# Recognizing a charged helical surface on a Halorubrum acetyltransferase

A surface crowded with arginines and aspartates poses a chemical problem: its charges are already well served by water, and a partner must compensate for any water it displaces. This site on an acetyltransferase from Halorubrum mixed such residues with leucines and alanines along its helices, beside arginine-rich loops.

Target sequence: MTAEGSRPDLPADVTVERATPGDRLDVLRVLDAAMLSTDAATVDSRIDAGDALVARSARTGGVVGALVAVRPDPDRLHVDAVAVRRARRGEGIGAALVAAALDRGASDPAVAAVTATFDAELRGFYEGLGFAVRPAGGADDGADGRSERLEGRFSANGRERY

Starting minibinder, 79 residues: RSIAVDADLLLKSKKEADKLKKLILKKSKKKGFTRARVYFQQKGSSYELIGFYFDNEDDYDEKDDAGLQRLVFDQVNLN

Structure prediction before any mutation:
């Protein structure tokens, strides 16, 4: 039986893989360029835990995108940061990174859900990857004239069968 | 062209880390870079230097096709 699962379009010259300690500075640079506030200690620890991913150019070996996930609960893999170099945006690399995080969650029996928080303009992006999207809690009102924050959830435990 | 320098160096205090950061920033300018990004991980009262990255703002958003030079801390002379 061939499982012809849907996967994001990925440029032929890019691969997505687990980040290694040798990638830590490149990951930090990509996140800094995207103005994301994930700190170096978090990045380093998530790389060591296998919860960070890179998109790497096959042509140059350079890191063109990164995803850092954290575990706020033992059974939840939360996408803390996703960034793609500006020159490589719009090529499906961000979607491939998030899809690989979903695969990471599906491969880990401890993970029941993969989650993300994002601005409302990204609703279609996360829904297209299969996340169930709802308004983010915590701040509890978007009446302040800012962009609405949303939360996406993908249940990973539906993959097990007896 | 950018330079990344990996380090596994433990500094005993914030003052030592700040001194090292100043030397790294000075070296960046001496080498003709407009920017250095220096990364520490605090461990109690100690600070681990994870590494640093020299670049220019124009290179910051360019394609990643140019080679990144990767060094280890011992390969960098800060004096």

Nothing was measured at the bench; all structures and effects on binding were computed.

## The third strand and the target's helices

For the Q41I variant, the interface was predicted to bind far better than at the start. On the binder's third strand, glutamine had rested against target A41, whereas isoleucine also reached A40 and D44. Binder R35 gained a salt bridge to target D32. A branched hydrocarbon probably suited the alanine methyl groups better than a polar amide did. This became the best design so far.

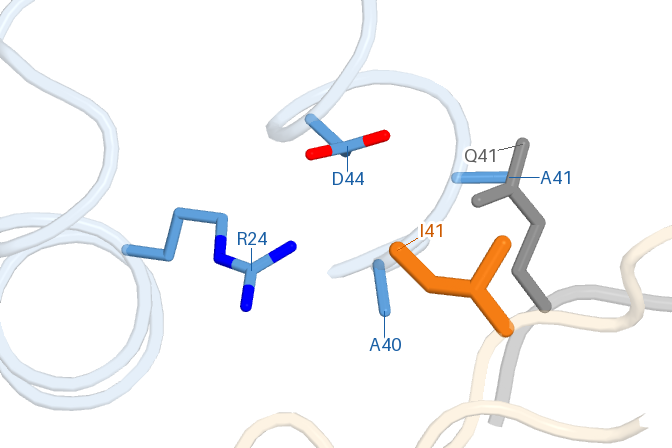
Binder mutation Q41I, with the old side chain gray, the new one orange, and target R24, A40, A41 and D44 blue. Each close-up shows one of several predicted models, with close polar atoms joined by dashes; the text follows the consensus of the predictions, so the two can differ.

Within the binder, the I41S/G51W change sharply decreased predicted affinity, leaving no reliable bound arrangement. Serine removed the hydrocarbon that had covered the target's alanines, while tryptophan added bulk on the fourth strand, where glycine had only grazed target L25. Either could have been responsible.

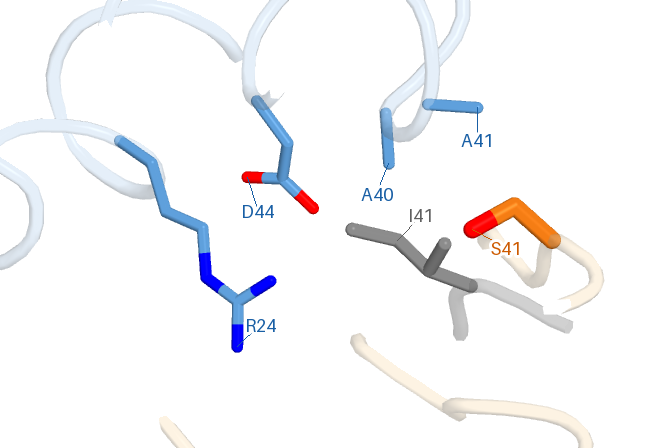
I41S beside target R24, A40, A41 and D44.

The binder was modified through I41Y/D65S, and its computed affinity fell steeply. No convincing complex emerged. Tyrosine may have been too large for the alanine patch, and serine removed the loop carboxylate that had lain against target G62 and paired with R85.

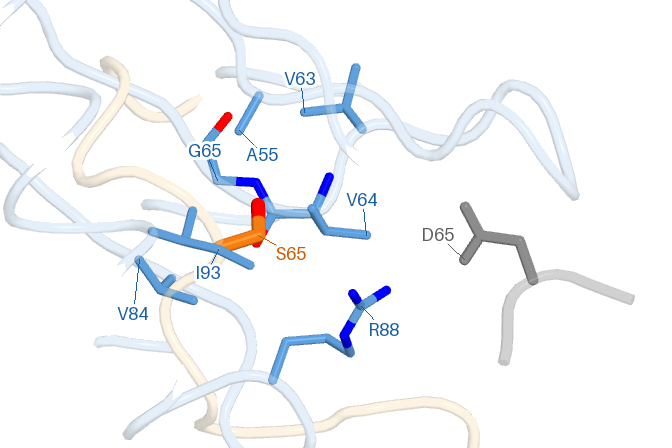
D65S, laid onto the earlier pose, with target V63, V64, V84 and R88 among the residues drawn.

## The acidic loop and neighboring strands

For D55E/Y60D, binding was predicted to improve. On the fourth strand, the longer glutamate kept the salt bridge to target R29. In the loop, tyrosine had leaned on target R85, whereas aspartate only skimmed A33, R85, R86 and A87. Binder I50 and Y53 gained contact with target L25, and target D32 exchanged its bonds to binder R35 and Y53 for a hydrogen bond to Y39. Extra negative charge near the arginines may have helped, though neither mutation was isolated. Both were carried forward.

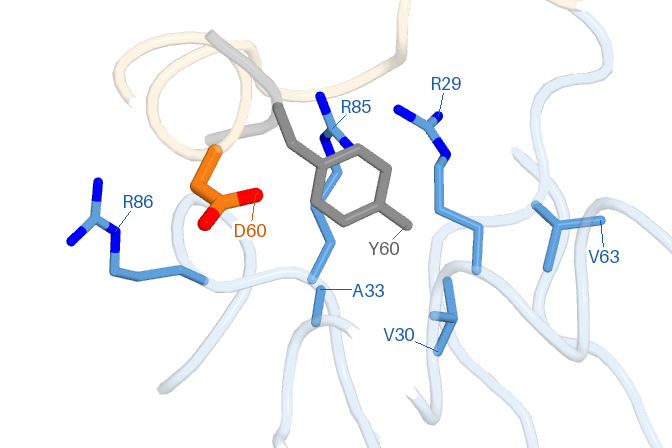
Y60D near target R29, A33, R85 and R86.

The I41L/E62D change left predicted affinity about level with the best design so far and was not kept. Leucine retained contact with target A41 and D44 but lost A40, while binder loop residue 62 preserved its backbone hydrogen bond to target R85. Another aliphatic side chain of the same size was apparently acceptable at position 41.

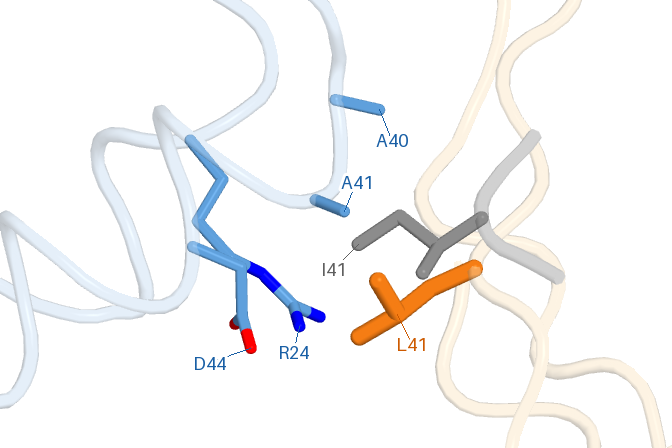
I41L beside target R24, A40, A41 and D44.

With F52V/D64E, modelled affinity dropped sharply, and the binder could not be placed with confidence. Binder F52, on the fourth strand, had only brushed target L25. Loop residue D64 had been closely engaged, hydrogen bonding to target S57, making a backbone hydrogen bond with T60, and pairing with R59 and R88. An extra methylene may have pushed the carboxylate out of register, although shrinking F52 could also have disturbed the fold.

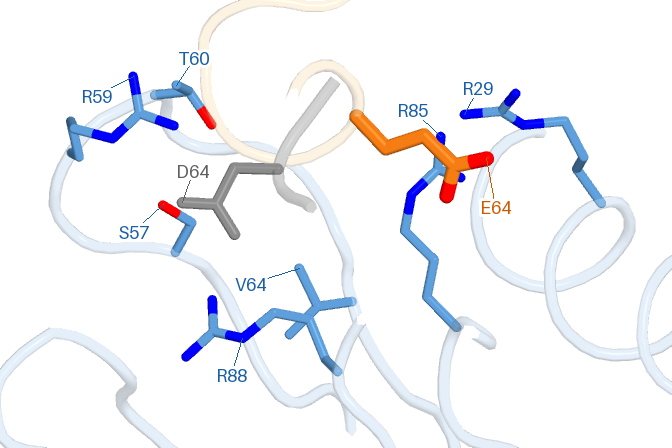
D64E, laid onto the earlier pose, near target S57, R59, T60 and R88.

## The sheet face and its margins

The F40W candidate was predicted to bind worse. Both phenylalanine and tryptophan made only glancing contact with target A40 from the third strand, and binder R37 lost its packing against target D32. These contacts did not clearly explain the decline.

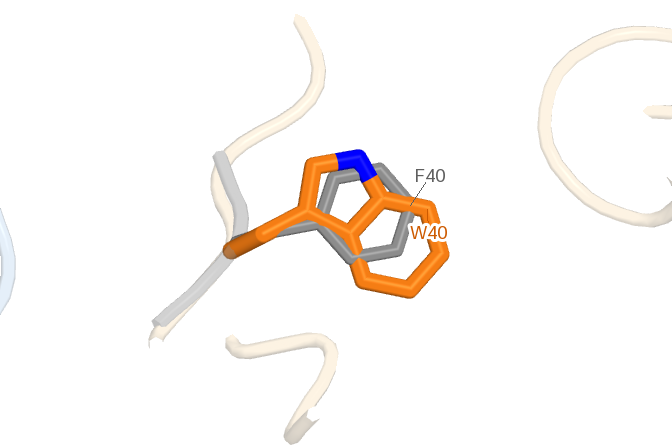
F40W, with no target residue close enough to be drawn.

The D6N/R37K mutations greatly decreased computed affinity. On the third strand, lysine kept the salt bridge to target D32 but lacked arginine's packing against it. Residue 6, on the first strand, stayed at the fringe near target L25. The binder shifted, losing the contacts of its Y53 with target L25 and D26 while gaining others at R29 and D32. Preserving a charge pair was evidently insufficient, but the cause could not be assigned to either mutation.

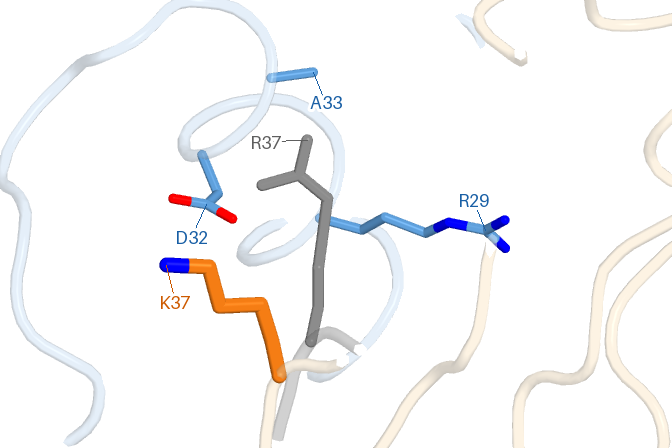
R37K beside target R29, D32 and A33.

When the binder carried I50L/A66D, its predicted affinity fell. Isoleucine on the fourth strand had touched target R24 and L25, whereas leucine reached only R24, and binder E48 lost its salt bridge to that arginine. The new loop aspartate made only marginal contact with target T60, G62 and R85. Altered branching may have loosened the fit, though the added charge could also have contributed.

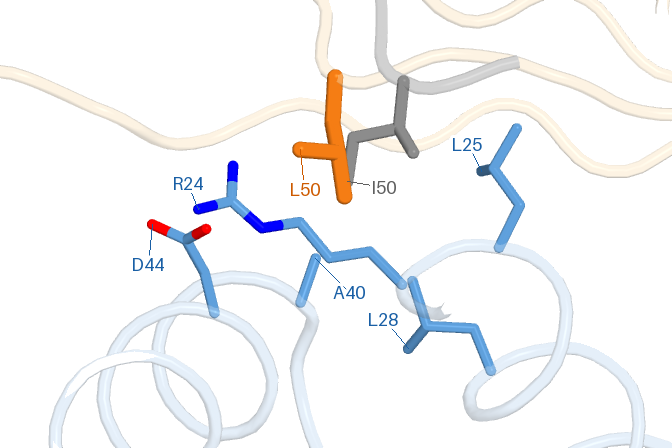
I50L among target R24, L25, L28, A40 and D44.

For E62D alone, the interface was expected to bind about as well as before. The shorter loop residue lost its backbone hydrogen bond to target R85, and binder K63 left target A87. Those contacts seemed to matter little, and glutamate was retained.

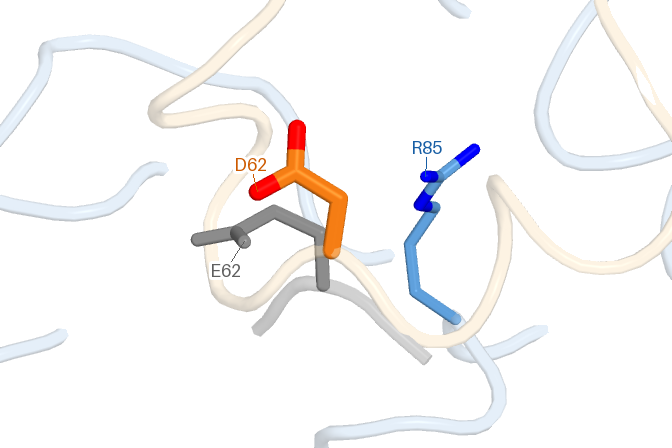
E62D beside target R85.

## Around the target's R29 and D32

The I41T/Y53D change severely reduced predicted affinity and gave no dependable pose. Threonine kept isoleucine's branching but brought a hydroxyl to the alanine patch. On the fourth strand, aspartate replaced a tyrosine that had lain against target L25 and R29 and hydrogen bonded to D26. Both lost packing and repulsion from the target's acids were plausible causes.

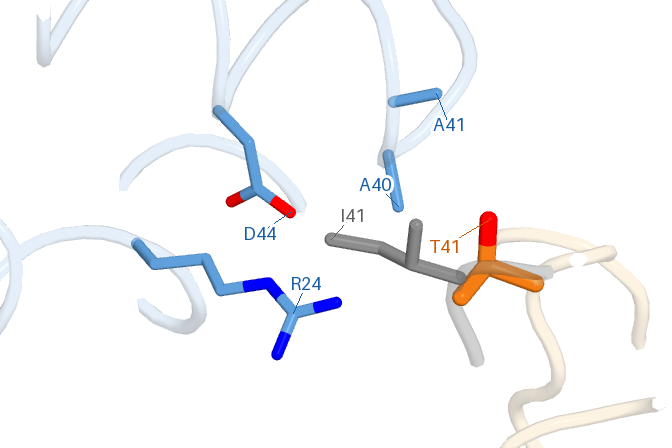
I41T beside target R24, A40, A41 and D44.

The binder was altered through Y53H/V72K, and its modelled affinity rose. Histidine gave up tyrosine's contacts with target L25 and D26 and lay against R29 and D32. Binder R35 regained its salt bridge to target D32, while binder Y39 traded its hydrogen bond there for contact with target A40. The smaller polar ring may have suited these charged neighbors. Residue 72, on the fifth strand, made no lasting target contact before or after, but an indirect contribution remained possible. Both mutations entered the best design so far.

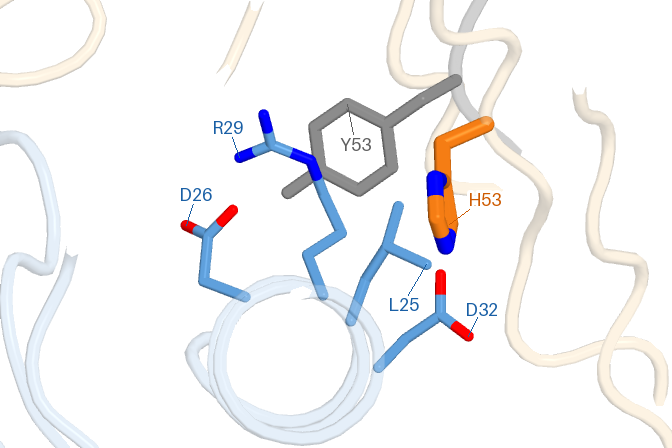
Y53H among target L25, D26, R29 and D32.

For R37N/F40I, predicted binding was essentially unchanged, and the pair was not adopted. Asparagine replaced arginine's salt bridge and packing at target D32 with a hydrogen bond, and residue 40 lost its faint contact with target A40. Binder K43 paired with target D44, and binder I50 reached target L28, perhaps in compensation. In this setting, position 37 did not appear to require a positive charge.

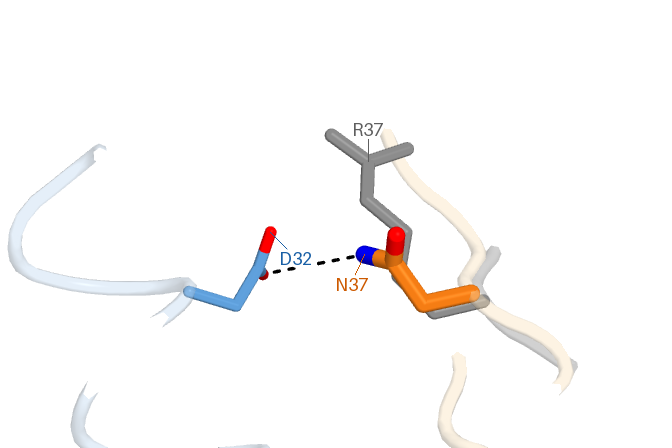
R37N beside target D32.

## The helical face from R24 to D44

Within the binder, I50E sharply decreased expected affinity, and no credible complex remained. Isoleucine had fitted against target R24 and L25. Glutamate might in principle have paired with the arginine, but losing nonpolar contact and stripping water from a carboxylate beside leucine probably cost more.

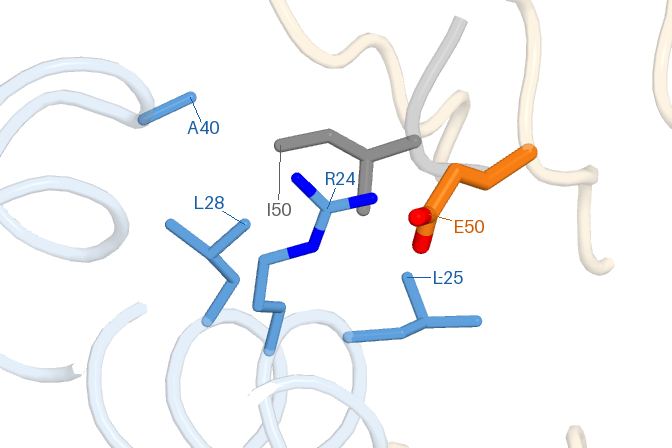
I50E, laid onto the earlier pose, near target R24, L25, L28 and A40.

With I41D/L68K, computed affinity fell far below that of the best design so far, and the binder's placement became uncertain. Aspartate put negative charge where isoleucine had met target D44 and the alanines. Lysine put positive charge where a loop leucine had rested on target R29. Either mutation could have turned packing into repulsion.

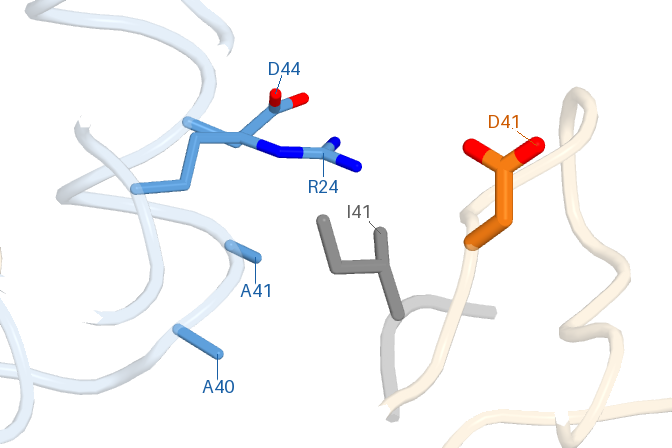
I41D, laid onto the earlier pose, near target R24, A40, A41 and D44.

The R37G/R70P candidate was predicted to bind far worse. Glycine lost arginine's hold on target D32. On the fifth strand, proline touched target L25 and D26 but could not preserve the salt bridge to D26. Glycine and proline also tend to destabilize strands, so the sheet itself may have suffered.

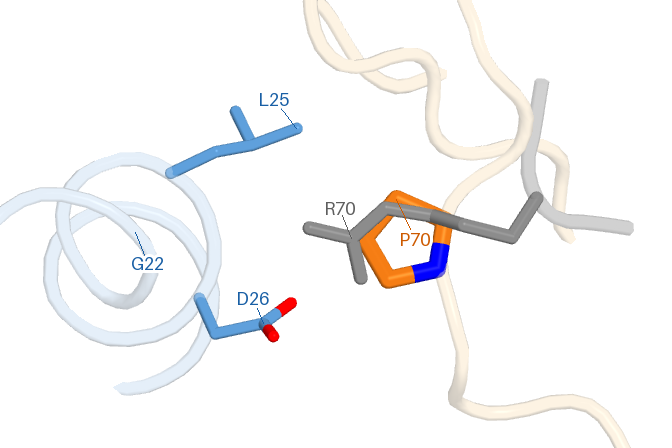
R70P near target G22, L25 and D26.

## The interface as a whole

The best design overall carried Q41I/Y53H/D55E/Y60D/V72K. It had a confidently modelled interface and was predicted to bind far better than the start.

Final sequence: RSIAVDADLLLKSKKEADKLKKLILKKSKKKGFTRARVYFIQKGSSYELIGFHFENEDDDDEKDDAGLQRLKFDQVNLN

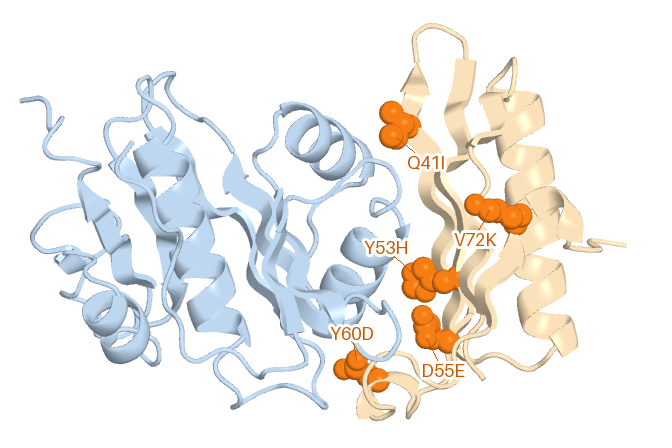
The final complex, with the target pale blue, the binder pale orange, and side chains that differ from the start as orange spheres.

The predictions favored aliphatic contacts on the helices, surrounded by complementary charges. The clearest evidence concerned binder positions 41 and 50, where single mutations ranked isoleucine well above a polar or charged alternative. Leucine was tolerated at 41, over the target's alanines, but belonged to a poorer candidate at 50, beside target R24 and L25.

Around these, the favored design placed Y39 on the target's leucines and H53 against target R29 and D32. Binder R35 and R37 paired with target D32, and binder R70 with target D26. Among the binder's acids, D8 and E48 met target R24, E55 met target R29, and D60, D61, D64 and D65 engaged the target's R85 to R88 loop. Support for these roles came from modelled contacts and paired mutations, and so was less direct.

The predictions argued against a carboxylate at binder position 50 and tryptophan at 40. More tentatively, they discouraged polar or bulky residues at 41, lengthening D64, placing like charges face to face at packing sites, and introducing glycine or proline into the contacting strands.